The target is thioredoxin from Serendipita: MITEITSADQFRQVITQDAISIVDYHAPWCGPSKAILPMFAQLSELYNRINFYKVDVDEHAQLTQEAGARVYPTFIIYRGGAKVQTISGANPEGLTTLIKSAVRQA

The starting binder is a nanobody, numbered sequentially along its chain: EVQLVESGGGLVQPGGSLRLSCAASGRTISTFTVGWFRQAPGQEREFVALIDWSGDLTDYSDSAKGRFTISRDNAKNTVYLQMNSLKPEDTGVYFCAALDDYYSGILYWGQGTQVTVSS

This is the structural model for those sequences.
Amino acid sequence: MITEITSADQFRQVITQDAISIVDYHAPWCGPSKAILPMFAQLSELYNRINFYKVDVDEHAQLTQEAGARVYPTFIIYRGGAKVQTISGANPEGLTTLIKSAVRQA
Amino acid sequence: EVQLVESGGGLVQPGGSLRLSCAASGRTISTFTVGWFRQAPGQEREFVALIDWSGDLTDYSDSAKGRFTISRDNAKNTVYLQMNSLKPEDTGVYFCAALDDYYSGILYWGQGTQVTVSS
């Protein structure tokens, strides 16, 4: 399942974990971002060893800016407070490859 | 358009073994990532194991590692879960799930097979 980030404190807690987290910087008004969200949700149900989050880019503009997410959607892998990998755009094959690579490292 | 049917469940004593099968029909799932999940009464469905299309990526929950093995036979359009050293805690309904993760992104679920581990 996808967990929505509701505060900056929550965001910092989840990205600093030793567990691997993937964050969808999601724009509800953006066609590509809306189009890929159902796939991201289904991936979150199958891939158990990583944690799935989304950030509403309008509600959390500061977090979005600090992450450098200027194209929506942008997916960023975090571990231990560090960005591990980033992909941008509605790219199903890229997203799947990113998640499988993360599962191998977990 | 994809139908998944689990089989091989049953009643087994602690320490016993079972082999579950997930047979797909309608379309081949040879390019799908397939997982096994289980659900005990009053609990949420929990991850057990997954295998990608090539069989090179496998992953297990902590409770399954070392006891369960997931495998696939694409010629038979079937995925297996070999369960050894079964414990009462393994009791539940076991579901397979297949994700078309390179094309449609659609996740298909089976109806489940009951596994009961008790003396």

Every structure and every effect on binding below is a computed prediction, not a measurement.

## Design 1: L57I, L99F, D101Y

Binder L57 rests against target K100, V103 and R104, and binder L99 against target L43 and L46. Binder D101 hydrogen-bonds to target Y47 and T96 and forms a salt bridge with K100. Would L57I, L99F and D101Y together make the binder better?

Probably not; it looks far worse, and no reliable pose emerges. Losing the aspartate's polar contacts is a plausible cause, though the three swaps cannot be separated.

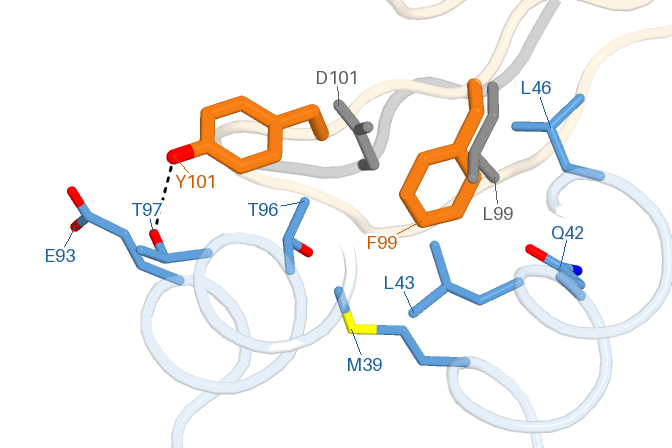
D101Y and L99F near target L43, L46 and T96, with old side chains in gray, new ones in orange and target residues in blue. Each close-up shows one of several predicted models, with close polar atoms joined by dashes; the text counts only contacts that most of the models share.

## Design 2: G105E

G105, in the binder's CDR3, only grazes target M39 and Q42. Might G105E make this a weaker binder?

Yes, a much weaker one is predicted, with no dependable placement on the target. The loop may need glycine's small size or backbone freedom here.

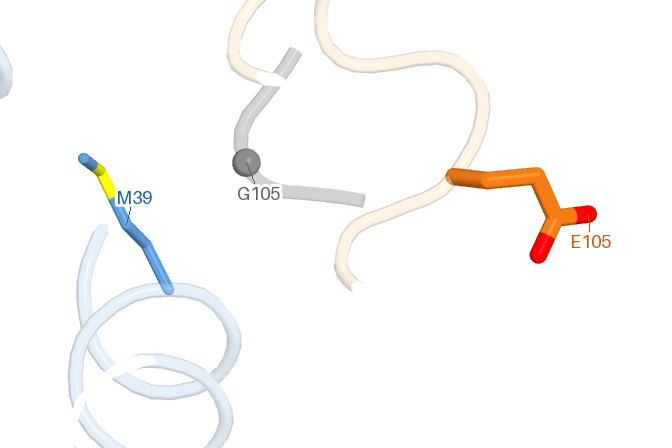
G105E beside target M39, with the variant laid onto the baseline's pose.

## Design 3: G35R

Binder G35, in CDR1, lies just within reach of target L46. Is G35R worth making?

Probably not; binding is predicted to fall steeply, and the pose becomes uncertain. A long, charged arginine likely fits poorly beside a hydrophobic leucine.

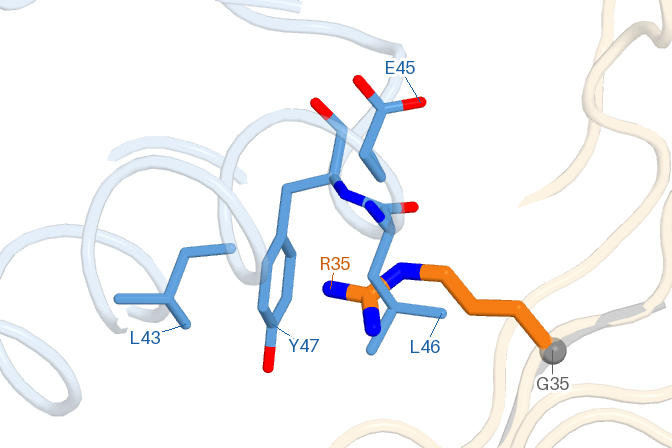
G35R laid onto the baseline's pose, near target L43, E45, L46 and Y47.

## Design 4: D59E

Binder D59, in CDR2, forms a salt bridge with target R49 and touches V103. Is it true that D59E would impair recognition of the target?

True; predicted recognition is severely impaired, and no clear pose remains. Since glutamate keeps the charge, the length of the acidic side chain seems to matter.

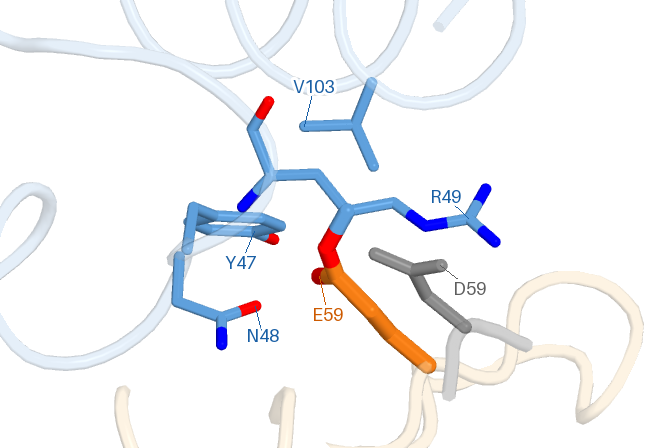
D59E among target Y47, N48, R49 and V103.

## Design 5: D59W

D59W puts a large aromatic ring in place of that same partner of target R49. Does this variant bind less tightly than the baseline?

Yes, far less tightly in the prediction, again without a trustworthy pose. Both swaps at this position suggest that the site favors a short acid.

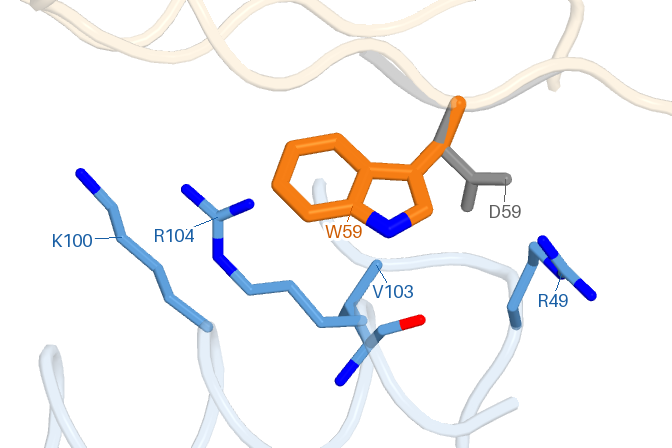
D59W laid onto the baseline's pose, near target R49, K100, V103 and R104.

## Design 6: W53D

W53, in the binder's CDR2, makes only glancing contact with target K100. Would W53D improve the binder?

Probably, yes; it looks far better and becomes the baseline. Binder D53 forms a salt bridge with target K100, and so does its neighbor D52. Surrounding the positive lysine with acids apparently outweighs what is lost: hydrogen bonds from binder T33 to target K100 and from binder D101 to target Y47, and the contact of binder Y102 with target T96.

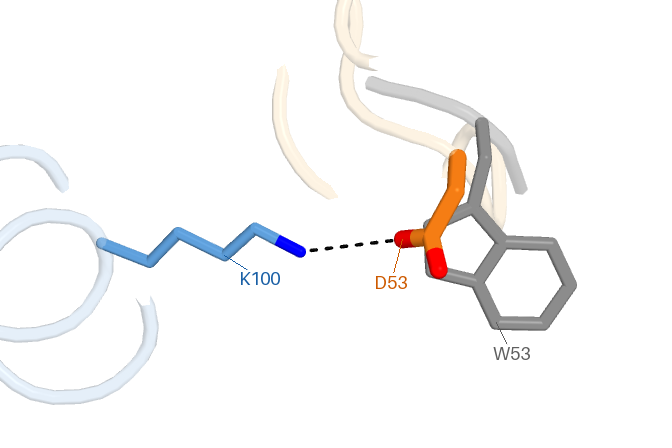
W53D next to target K100.

## Design 7: T33V, S104A, I106G

Binder T33, in CDR1, sits against target L46 and Y47 and hydrogen-bonds to the latter. S104 and I106, in CDR3, have no lasting target contact. Might T33V, S104A and I106G weaken the binder?

Yes, weaker binding is predicted. Binder V33 keeps the packing but cannot make the hydrogen bond, while A104 meets target M39 and G106 brushes target Q42. Binder L50, L99 and L107 gain packing too. However, the salt bridges from binder D52 to target R104 and from binder D101 to target K100 disappear, and the polar losses may outweigh the gains.

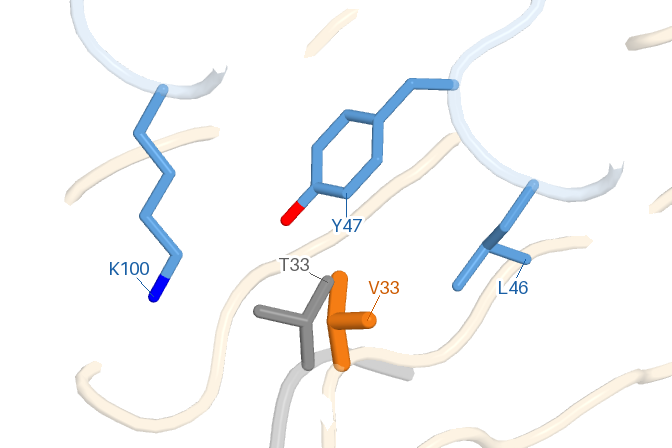
T33V near target L46, Y47 and K100.

## Design 8: T33F, D53W, I106S

Binder T33 contacts target L46 and Y47, binder D53 pairs with target K100, and binder I106 has no steady partner. Are T33F, D53W and I106S worth trying?

Probably not; predicted binding drops sharply, leaving no convincing pose. Undoing the helpful W53D is a likely contributor, and phenylalanine may crowd position 33, but neither is tested alone here.

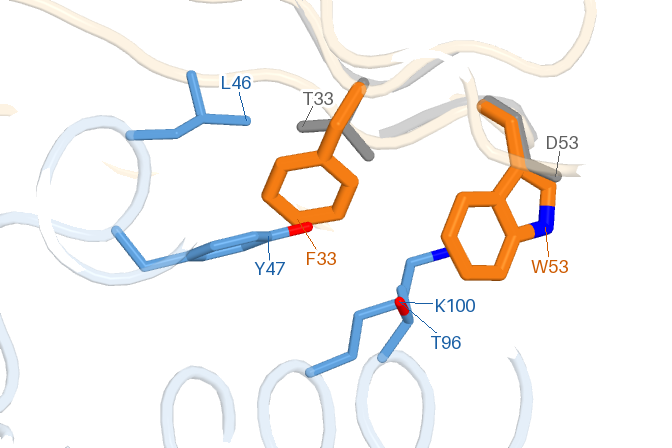
T33F and D53W laid onto the baseline's pose, near target L46, Y47, T96 and K100.

## Design 9: L107Y

Binder L107, late in CDR3, leans on target Q42. Is it fair to say that L107Y would impair recognition?

It is; recognition is expected to suffer greatly, and the binder cannot be placed with confidence. A rigid ring may be too bulky against this target helix.

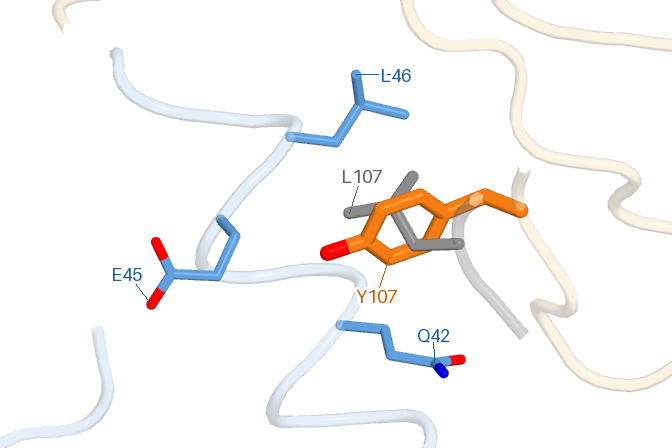
L107Y beside target Q42, E45 and L46.

## Design 10: T33V

Binder T33 lies against target L46 and hydrogen-bonds to Y47. True or false: with T33V alone, the binder holds the target less tightly than the baseline does?

True; modelled binding is much weaker. Valine trades a hydroxyl for a methyl, keeping the packing but not the hydrogen bond. Binder L50 gains contact with target L46, while binder D52 loses its salt bridge to target K100. The polar losses may be responsible, although design 7 suffers less with the same valine, so its cost seems to depend on the surrounding residues.

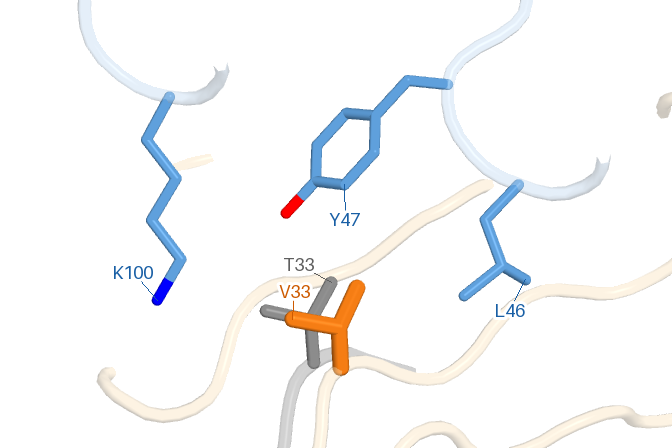
T33V on its own, with target L46, Y47 and K100.

## Design 11: Y102F, Y103M, L107T

In the binder's CDR3, Y102 touches target E93, Y103 skims target M39 and P92, and L107 rests on target Q42. Would Y102F, Y103M and L107T make a better binder?

Probably not; it looks worse. Binder F102 still touches target E93, M103 finds no steady partner, and T107 hydrogen-bonds to target Q42. Binder L99 also reaches that glutamine, and D101 regains its bond to target Y47. These contacts do not readily explain the decline.

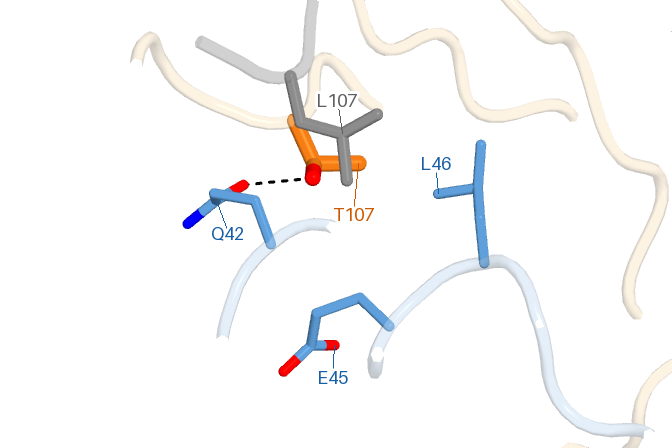
L107T beside target Q42, E45 and L46.

## Design 12: T33V, L99V, S104A

Binder T33 still contacts target L46 and Y47, binder L99 sits on target L43 and L46, and binder S104 has no consistent contact. Might T33V, L99V and S104A give a weaker binder?

Not weaker; it is predicted to be stronger, and all three swaps join W53D in the baseline. Binder V33 keeps its packing without the hydrogen bond, V99 lies against target Q42 and L46, and A104 meets target M39. Elsewhere, binder F37 gains target N48, L50 gains target L46, and D101 bonds to target Y47 again, while binder D52 releases target R104 and L107 leaves target Q42.

Design 7 shares T33V and S104A, which points toward L99V: a smaller hydrophobic residue may let the surfaces settle together. That remains an inference, since design 7 also carries I106G.

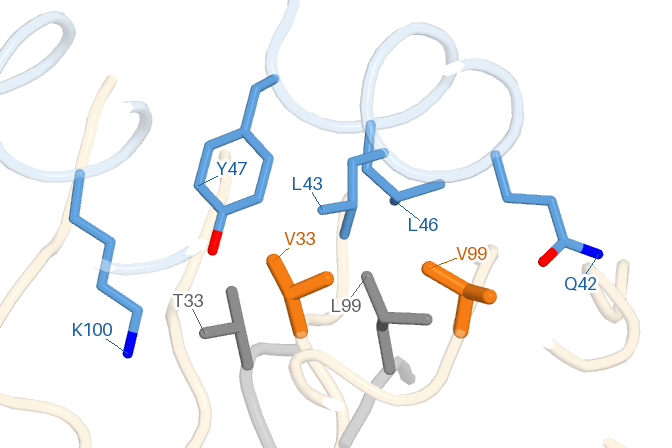
T33V and L99V with target Q42, L43, L46, Y47 and K100.

## Design 13: T28S

Binder T28, in CDR1, makes no sustained contact with the target. Is T28S worth it?

Not for binding; essentially no change is expected, and the baseline keeps threonine. Serine has no steady contact either, so the missing methyl probably matters little.

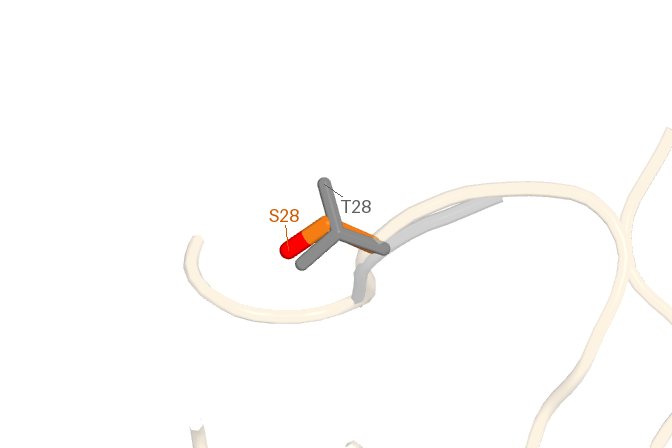
T28S, with no target residue near enough to draw.

## Design 14: D100F, D101Y, A104M

Binder D100 grazes target L43, binder D101 makes polar contacts with target Y47, T96 and K100, and binder A104 touches target M39. Is it true that D100F, D101Y and A104M would harm recognition?

True; the predicted harm is large, with no credible pose. Removing two acids while enlarging three side chains could both break polar contacts and crowd CDR3, though no single swap can be blamed.

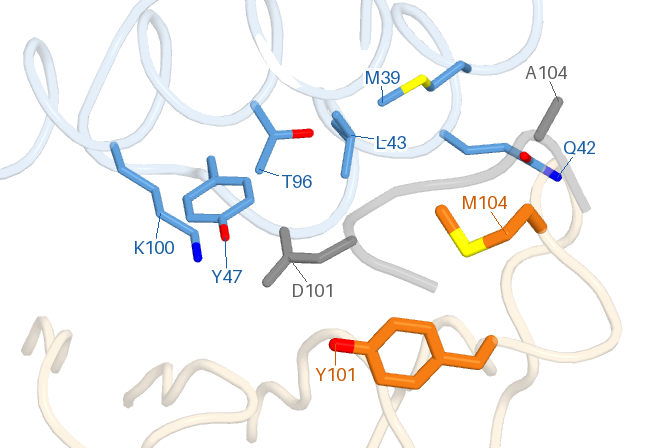
D101Y and A104M laid onto the baseline's pose, near target M39, Y47, T96 and K100.

## Design 15: I106G

In the current baseline, binder I106 only brushes target Q42. Does the I106G variant bind less tightly?

No; it is computed to bind more tightly, and I106G is carried forward. Binder G106 makes a backbone hydrogen bond to target Q42, and binder A104 now reaches target P38. Binder F37 and L107 lose contact with target L46, and binder Y102 loses a hydrogen bond to target K100. Glycine's flexibility probably lets the loop's backbone approach the helix.

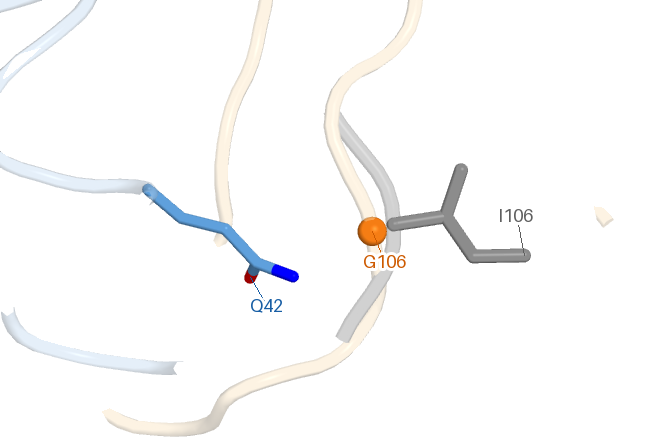
I106G beside target Q42.

## Design 16: V33M, D59E, L107S

Binder V33 nestles against target L46 and Y47, binder D59 pairs with target R49, and binder L107 now touches target E45. Would V33M, D59E and L107S improve the binder?

Probably not; it looks far worse, and its pose is unresolved. D59E, damaging alone in design 4, is a natural suspect, but the other swaps may contribute.

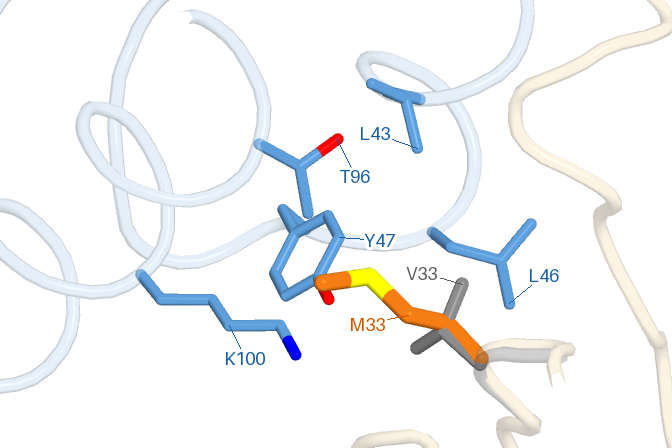
V33M laid onto the baseline's pose, near target L43, L46, Y47 and K100.

## Design 17: D101I, Y103K, A104P

Binder D101 engages target Y47, T96 and K100, binder Y103 lightly touches target M39 and Q42, and binder A104 sits on target P38 and M39. Might D101I, Y103K and A104P weaken binding?

Yes, weaker binding is predicted, so the baseline stands. Binder I101 keeps only the packing against target T96, and neither K103 nor P104 holds a steady contact. Binder G106 loses its bond to target Q42 and Y102 leaves target T96, although binder F37 and L107 regain target L46. The missing carboxylate and a loop stiffened by proline are both plausible causes.

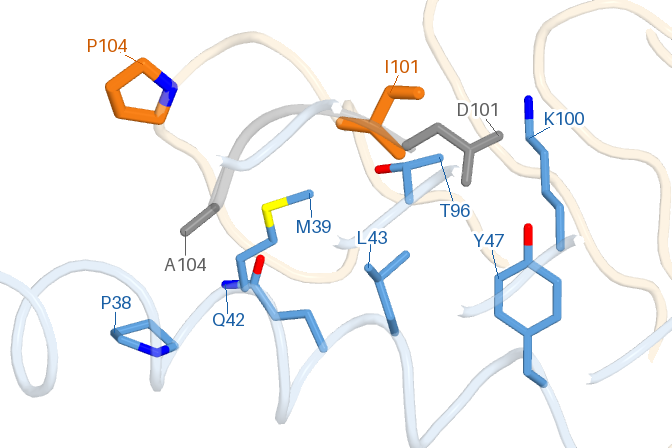
D101I and A104P with target P38, M39, Q42, Y47, T96 and K100.

## What the predictions favor

The best design overall is design 15, which carries T33V, W53D, L99V, S104A and I106G and is predicted to bind far better than the starting nanobody.

Its sequence is: EVQLVESGGGLVQPGGSLRLSCAASGRTISTFVVGWFRQAPGQEREFVALIDDSGDLTDYSDSAKGRFTISRDNAKNTVYLQMNSLKPEDTGVYFCAAVDDYYAGGLYWGQGTQVTVSS

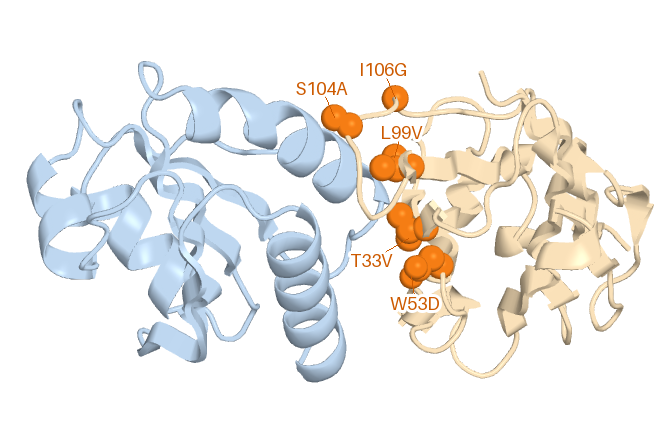
The final complex, with the target in pale blue, the binder in pale orange and the side chains that differ from the start as orange spheres.

The predictions favor short acids facing the target's basic residues. Binder D52, D53 and D101 surround target K100, with D101 also bonding to target Y47 and T96. Binder D59 pairs with target R49, supported by a backbone hydrogen bond from binder Y60.

Around target L46 and Y47, they favor modest hydrophobic side chains at binder positions 33, 50 and 99, though valine at 33 comes out ahead only alongside V99 and A104. Further packing comes from binder L57 on target K100, V103 and R104, binder F47 on target N48, and binder Y102 on target E93 and T96. Along target P38, M39 and Q42, small residues fare best: alanine at binder position 104, then glycines at 105 and 106 that bond through the backbone.

The predictions argue against bulky or charged replacements for binder G35 and G105, aromatic rings at 53, 59 or 107, combinations that remove D101, and even the lengthening of D59 to glutamate.